The target is the sulfur carrier subunit of molybdopterin synthase, a small vertebrate protein that helps make the molybdenum cofactor. The site is a patch of beta sheet and its neighboring loops, which an 86-residue minibinder meets mainly with its second and third helices.

Target sequence: MLWATKKRVGLFAHNSALVVVLYFAKSAELAGVRTETISVPQQITSLQLWEEIVKRHSRLAAIQDQVVFAVRQEYVLLGDQLVVLNPGDEVAVIPPISGG

Starting binder: SLAAYGKGLLELLKDPELRPVVKFLVKLEGHNPALFVRVLSAIGEEARAESEEKARRFRELLADLKERYRDDPARRAAIEEVERLQ

The predicted pose of the binder on its target:
């Protein structure tokens, strides 16, 4: 058994979900889209989910320390928090408020 | 229902670019007031950046929300803060 073969079988057995990502104001500007559907593992940490989004839209890295991240309309802190994602779940990338 | 928010919301829902984020805003009502206000502010920034017509429609939404929350001083004050930041 080649190590590469074991790696592919073991690492890619996770279920994936199609989730809807919503971008607002500055985060939509940085992403270049307002909404998109992405495929991600159903069990993922909030930081890993954010990293998947940044891989698609690298300019979003600029707001990582200020962004509000929400899943199913609830705040999620970026970190080791496990998030279970169902098909059609909404992920909101809400930028810092610019102020008046 | 969405019609309960008045004309401002209905006009924004006709815009296919704003519709998904406005629908998300409606889902936030009653869940997390701070998140609702933050998303409302972000939609306003986006509308202003896109066109004066969309900014006008957003101001109509704010007026409708102030009337909707006329008997809820905390929510009305939050809407007025968003309005001040416009």
């Amino acid at each position: 058994m080649l190590w590469a073969t074991k790696k592919r079988v073991g690492l890619f057995a996770h279920n994936s979900a199609l989730v809807v990502v919503l971008y607002f104001a500055k985060s939509a500007e940085l992403a270049g889209v307002r909404t998109e559907t992405i495929s991600v593992p159903q069990q993922i940490t909030s930081l890993q989910l954010w990293e998947e989004i940044v891989k698609r839209h690298s300019r979003l890295a600029a707001i990582q320390d200020q962004v509000v991240f929400a899943v199913r309309q609830e705040y999620v802190l970026l970190g080791d928090q496990l998030v279970v994602l169902n098909p059609g779940d909404e992920v909101a990338v809400i930028p810092p408020i610019s102020g008046g | 229902s969405l019609a309960a928010y008045g004309k401002g919301l209905l006009e924004l829902l006709k815009d296919p670019e704003l519709r998904p984020v406005v629908k998300f805003l409606v889902k936030l009502e009653g869940h997390n007031p701070a998140l609702f206000v933050r998303v409302l502010s972000a939609i306003g920034e986006e509308a202003r950046a896109e066109s004066e017509e969309k900014a006008r429609r957003f101001r109509e939404l704010l007026a409708d929300l102030k009337e909707r929350y006329r008997d809820d001083p905390a929510r009305r004050a939050a809407i007025e803060e968003v309005e001040r930041l416009q």

All structures and binding effects described here are computed predictions, not laboratory measurements. Each variant is built on the best design so far, called the template, and compared with it. Substitutions are always in the binder, and target residues are marked as such.

## Leu28Asn

Leu28, in helix 2, rests against target Gln73. Which binds more strongly, Leu28Asn or the template?

The template is predicted to, by a wide margin. The variant cannot be placed reliably on the target, so a need for leucine's nonpolar surface is only an inference.

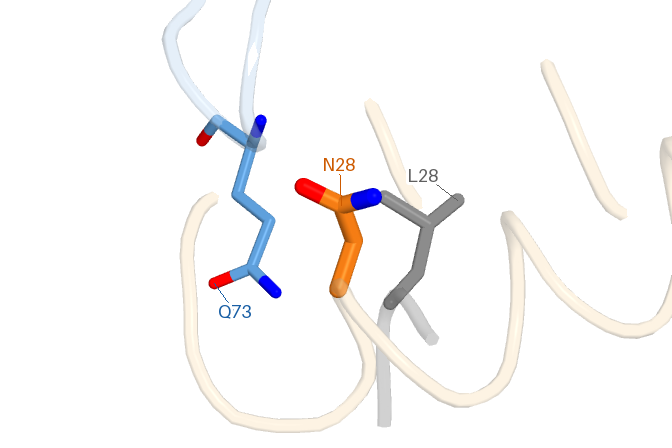
Leu28Asn beside target Gln73, with the old side chain gray, the new one orange and target residues blue. These views use one predicted model apiece and draw its polar contacts as dashes; some don't hold up in repeat predictions, and the text doesn't count them.

## Leu35Gly and Glu45Arg

In helix 3, Leu35 touches target Gln73, Tyr75 and Ile94, and its backbone hydrogen-bonds to that tyrosine. Glu45 touches target Ala25 and hydrogen-bonds to target Ser98. Is it fair to call Leu35Gly with Glu45Arg an improvement?

No, predicted binding is far worse, with no dependable pose. Either the lost side chain or the reversed charge could be responsible.

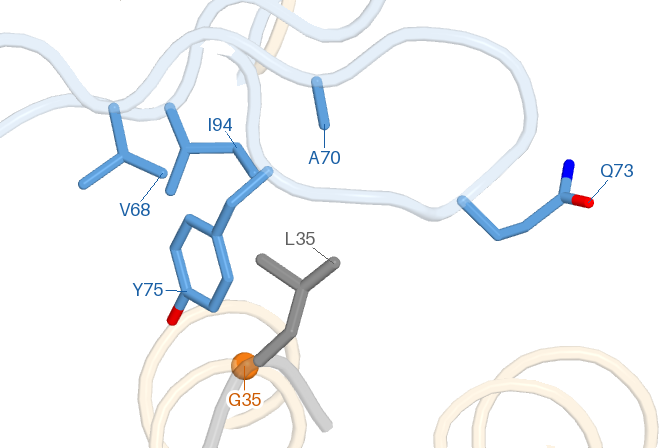
Leu35Gly laid onto the template's pose, near target Gln73, Tyr75 and Ile94.

## Ala34Glu and Leu35Gly

Ala34, in the loop just before Leu35, grazes target Tyr75. Where does pairing Ala34Glu with Leu35Gly leave the binder?

Behind the template in the prediction, again with an uncertain pose. Removing the leucine is common to both pairs, which makes it the likelier culprit.

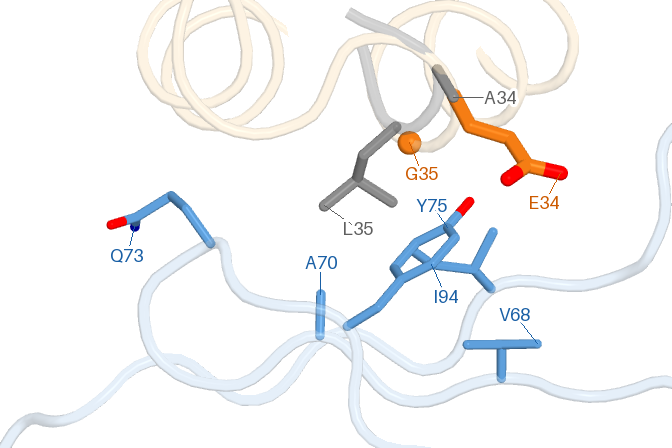
Ala34Glu and Leu35Gly near target Gln73, Tyr75 and Ile94.

## Leu28Gly

Leu28Gly removes the side chain that meets target Gln73. Does this make a better binder?

No, a much worse one is predicted, and its placement is unclear. Glycine and asparagine both offer less nonpolar surface than leucine and favor helices less, so packing or helix stability may suffer.

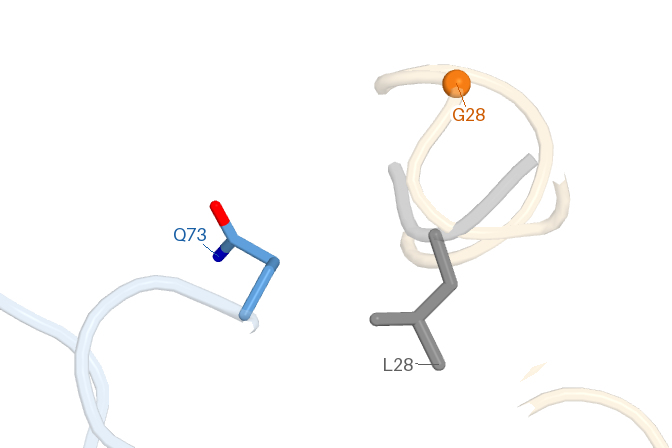
Leu28Gly laid onto the template's pose, beside target Gln73.

## Phe24Ala

The binder's Phe24, in helix 2, lies across target Leu22, Phe24, Gln73, Glu90 and Ala92. Is Phe24Ala tolerated without loss of affinity?

No, computed affinity drops sharply, and no reliable pose emerges. A methyl group probably cannot cover the stretch of sheet that the ring does.

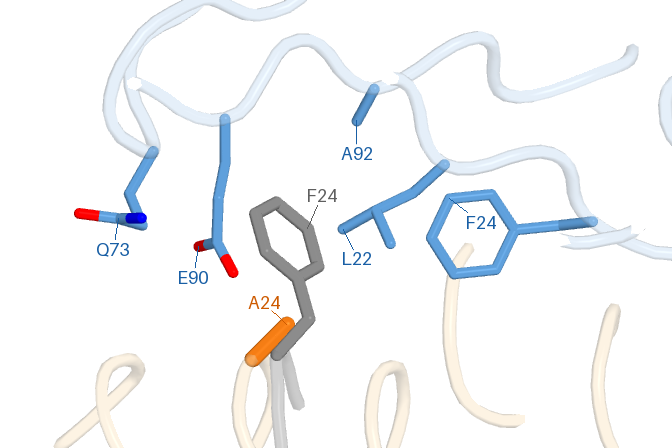
Phe24Ala laid onto the template's pose, facing target Leu22, Phe24 and Ala92.

## His31Lys and Val37Glu

His31, in the loop between the two helices, only brushes target Glu74, while Val37 in helix 3 has no consistent target contact. Which ranks higher, His31Lys with Val37Glu or the template?

The variant is predicted to bind far more strongly and becomes the template. Lys31 lies against target Gln73 and forms a salt bridge with target Glu74, plausibly helped by its reach and positive charge. Glu37 finds no steady partner here, but may still contribute.

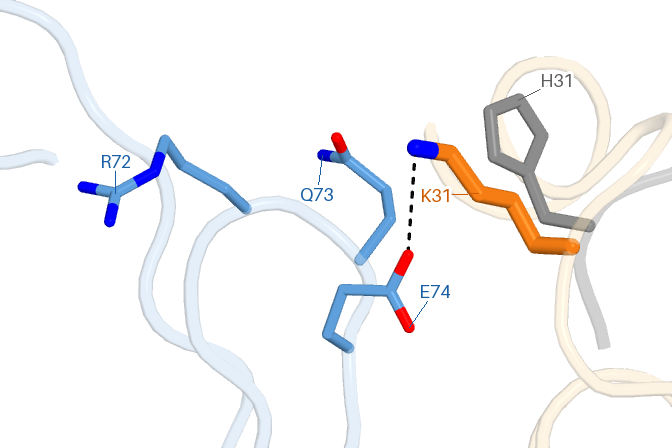
His31Lys beside target Arg72, Gln73 and Glu74.

## Glu17Lys and Lys27Gln

Loop residue Glu17 forms a salt bridge with target Arg34, as Lys27 in helix 2 does with target Glu90. Would you agree that Glu17Lys with Lys27Gln improves binding?

The prediction disagrees: binding is far worse. Lys17 still touches target Arg34 and Gln27 hydrogen-bonds to target Gln73, but both salt bridges vanish. Losing them, and placing like charges together, probably explains the drop.

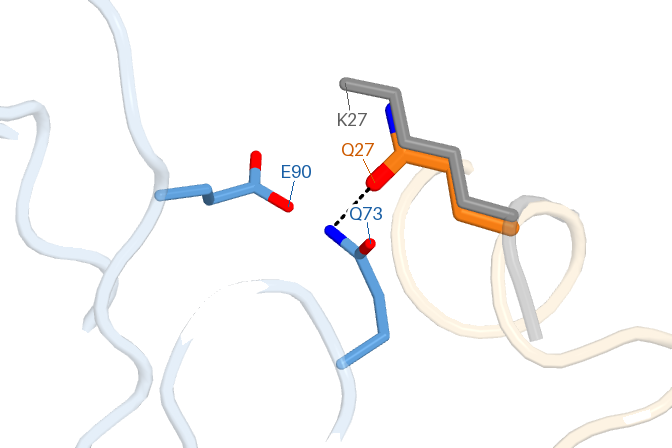
Lys27Gln near target Gln73 and Glu90.

## Phe24Arg and Leu28Ile

Binder Phe24 covers the patch around target Leu22 and Ala92, with Leu28 a turn away against target Gln73. Where does Phe24Arg with Leu28Ile stand?

Far behind the template in predicted binding, without a trustworthy pose. Burying a charge on that nonpolar patch is likely costly, though isoleucine may also hurt.

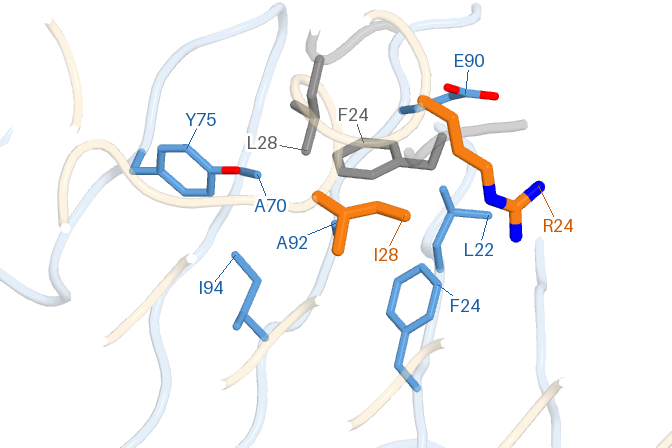
Phe24Arg and Leu28Ile near target Leu22, Phe24, Tyr75 and Ala92.

## Val21His

Val21, in helix 2, touches target Phe24. Does Val21His make a better binder?

Yes, the prediction improves, and this becomes the template. His21 keeps that contact, leans on target Arg34 and hydrogen-bonds to the backbone of target Tyr23 and Arg34. These bonds, impossible for a valine side chain, seem to outweigh a lost contact between binder Pro20 and target Thr35.

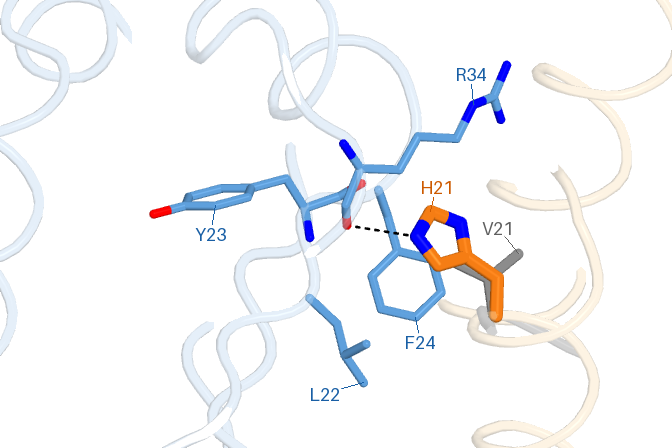
Val21His among target Leu22, Tyr23, Phe24 and Arg34.

## Lys27Arg and Lys31Thr

Lys27 and Lys31 pair with target Glu90 and Glu74, respectively. Can the binder take Lys27Arg and Lys31Thr without losing affinity?

No, modelled affinity falls. Arg27 preserves its salt bridge, whereas Thr31 has none and scarcely reaches target Gln73. That points toward position 31 without isolating it.

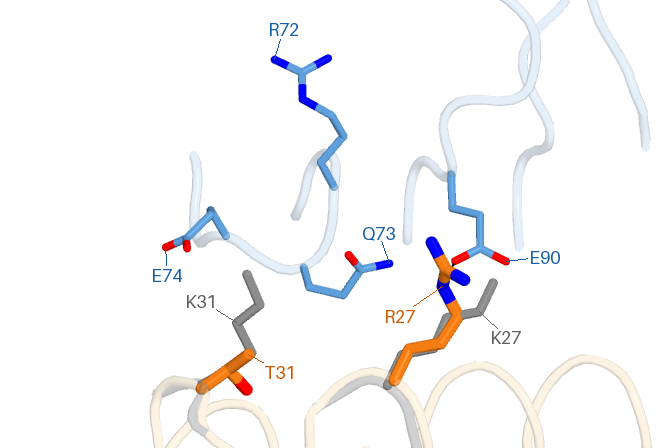
Lys27Arg and Lys31Thr near target Gln73, Glu74 and Glu90.

## Ala42Met and Glu45Leu

In helix 3, Ala42 touches target Phe24 and Glu45 hydrogen-bonds to target Ser98. Which binds more strongly, Ala42Met with Glu45Leu or the template?

Neither: they are predicted to be about equal, and the template stays. Met42 spreads over target Phe24, Ala25, Ile94, Pro95 and Ile97, but Leu45 loses the hydrogen bond and Lys31 its salt bridge. Gains and losses may cancel.

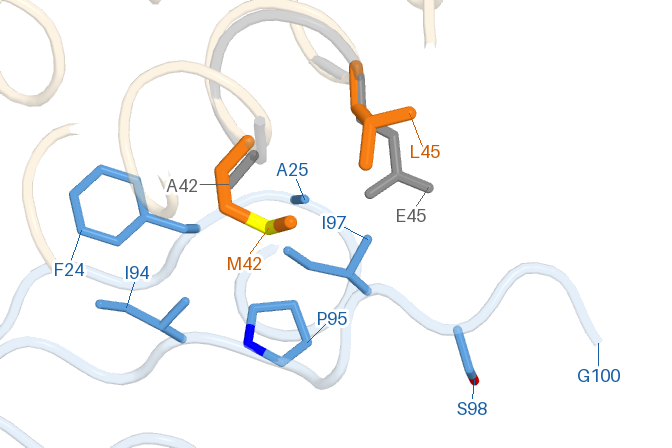
Ala42Met and Glu45Leu near target Phe24, Ala25, Ile97 and Ser98.

## Lys31Trp and Ser41Arg

Lys31 pairs with target Glu74, while Ser41 in helix 3 skims target Ile97. Can Lys31Trp with Ser41Arg claim to be the better binder?

No, it is predicted to be much worse. Trp31 contacts target Glu74 without a matching charge, and Arg41 lies against target Ile97. Losing the lysine may matter, as may the added bulk at either position.

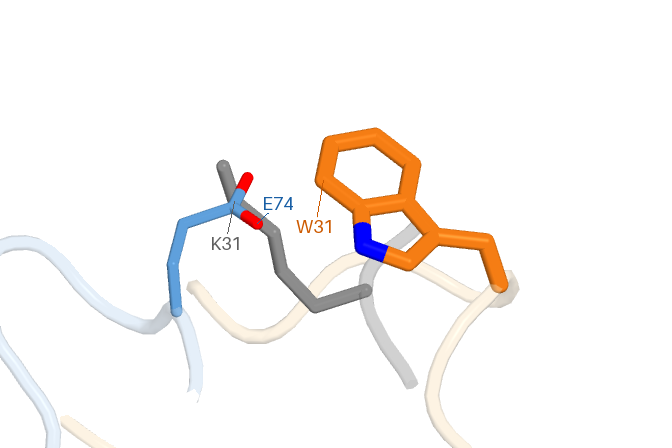
Lys31Trp beside target Glu74, with the template laid onto the new pose.

## Ala34Arg and Leu35Gly

Ala34 now rests on target Tyr75, and Leu35 touches target Ala70, Gln73, Glu74 and Tyr75. Where does Ala34Arg with Leu35Gly land?

Far behind the template, the prediction says. The binder's new Arg34 hardly meets target Tyr75, and Gly35 keeps only its backbone hydrogen bond to that residue. The bond alone apparently cannot replace side-chain packing.

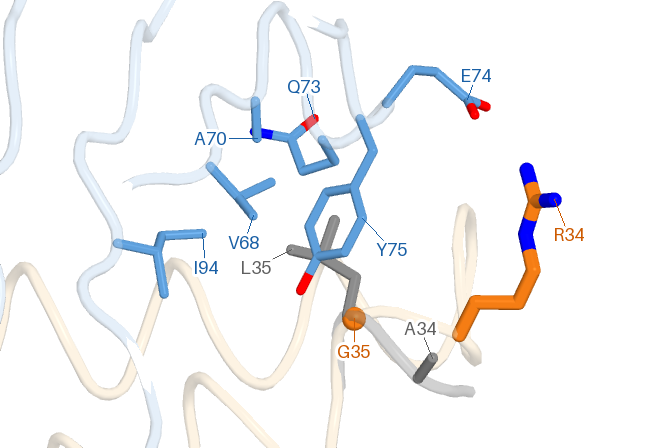
Ala34Arg and Leu35Gly near target Ala70, Gln73, Glu74 and Tyr75.

## His21Leu and Phe24Leu

His21 hydrogen-bonds to the target backbone, and binder Phe24 covers the sheet around target Leu22 and Ala92. Do His21Leu and Phe24Leu improve the binder?

No, computed binding is far weaker, and the pose shifts. Leu21 touches target Phe24 but loses the hydrogen bonds, Leu24 sits against target Ala70 and Gln73, and Lys27 trades target Glu90 for Glu74. Hydrophobicity alone seems insufficient to hold helix 2 in place.

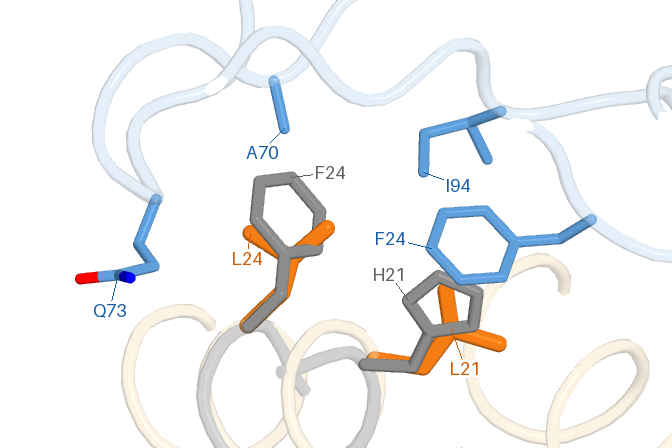
His21Leu and Phe24Leu near target Phe24, Ala70 and Gln73, with the template laid onto the new pose.

## Leu35Ile and Leu65Tyr

Leu35 sits against target Ala70 and the target loop from Gln73 to Tyr75, while Leu65 in helix 4 has no regular target contact. Are Leu35Ile and Leu65Tyr tolerated?

Yes, and predicted affinity even improves, so both enter the template. Ile35 touches target Gln73, Tyr75 and Ile94. Glu37 now reaches target Ile97, and Glu17 and Arg38 gain hydrogen bonds to target Arg34 and Ile94, respectively, although Lys31 loses its salt bridge. Isoleucine's shape may seat helix 3 better, but Tyr65, with no steady target contact, could help indirectly.

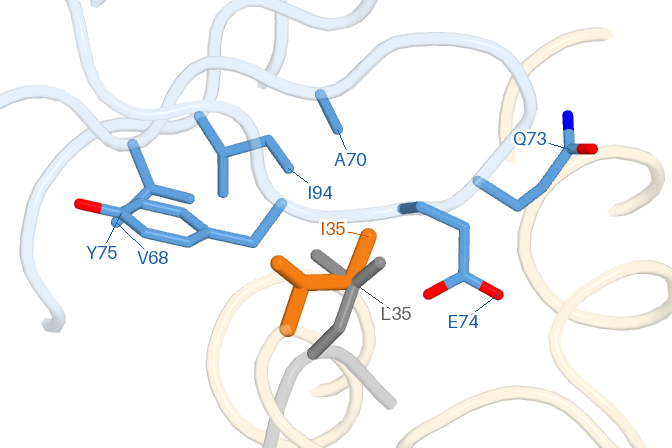
Leu35Ile among target Ala70, Gln73, Tyr75 and Ile94.

## Phe24Ala and Ser41Ala

Binder Phe24 contacts target Leu22, Phe24, Gln73 and Ala92, and Ser41 meets target Ile97. How does Phe24Ala with Ser41Ala rank against the template?

The template is expected to bind far more strongly. Ala41 keeps its contact, but Ala24 only grazes the sheet, and His21 and Ile35 lose some packing. The missing ring is the likely cause, as Phe24Ala alone suggests.

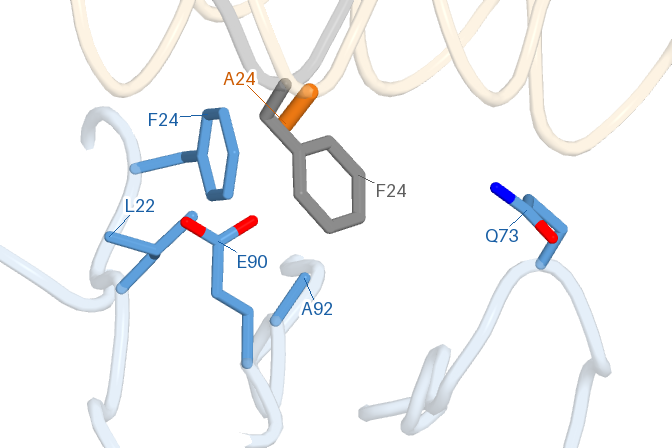
Phe24Ala facing target Leu22, Phe24, Gln73 and Ala92.

## Ile35Ala and Glu37Val

Ile35 spans target Gln73, Tyr75 and Ile94, and Glu37 touches target Ile97. Would you call Ile35Ala with Glu37Val a step up?

The prediction makes it a large step down. Ala35 retains only target Tyr75, and Val37 has no lasting target contact. This fits a need for bulk at position 35, though losing the glutamate may also count.

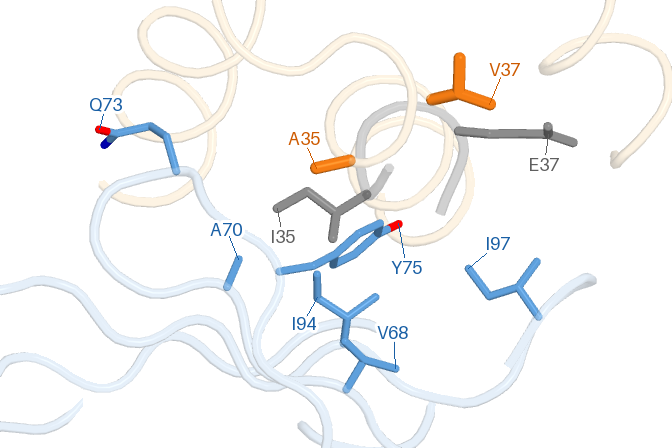
Ile35Ala and Glu37Val near target Gln73, Tyr75, Ile94 and Ile97.

## What this target wants

The best design carries Val21His, His31Lys, Leu35Ile, Val37Glu and Leu65Tyr. It is predicted to bind far better than the start, with a confidently modelled interface.

Final binder: SLAAYGKGLLELLKDPELRPHVKFLVKLEGKNPAIFERVLSAIGEEARAESEEKARRFRELLADYKERYRDDPARRAAIEEVERLQ

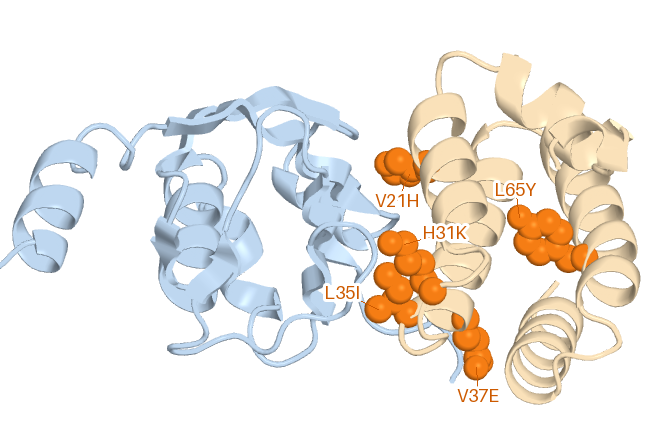
The final complex, with the target pale blue, the binder pale orange and side chains that differ from the start as orange spheres.

On binder helix 2, the predictions favor phenylalanine at 24 to cover the target's nonpolar sheet, leucine at 28 against target Gln73, and histidine at 21 to hydrogen-bond to the target backbone. Single substitutions support all three.

On helix 3, they favor a branched hydrophobic side chain at 35 and glutamate at 37, though this evidence comes from paired substitutions. Binder Arg38 hydrogen-bonds to the target backbone and Val39 contacts target Phe24 and Ile94, but neither is varied.

Around this core, the favored designs match charges, with Glu17 facing target Arg34 and Lys27 facing target Glu90. Lysine also appears preferred at 31, although its salt bridge to target Glu74 is absent from the final model.

The predictions argue against shrinking binder positions 24, 28 or 35, putting a charge at 24, or giving up the charge pairs at 17 and 27 together. Extra contact is no guarantee either: the variant with broad packing from Met42 brings no predicted gain.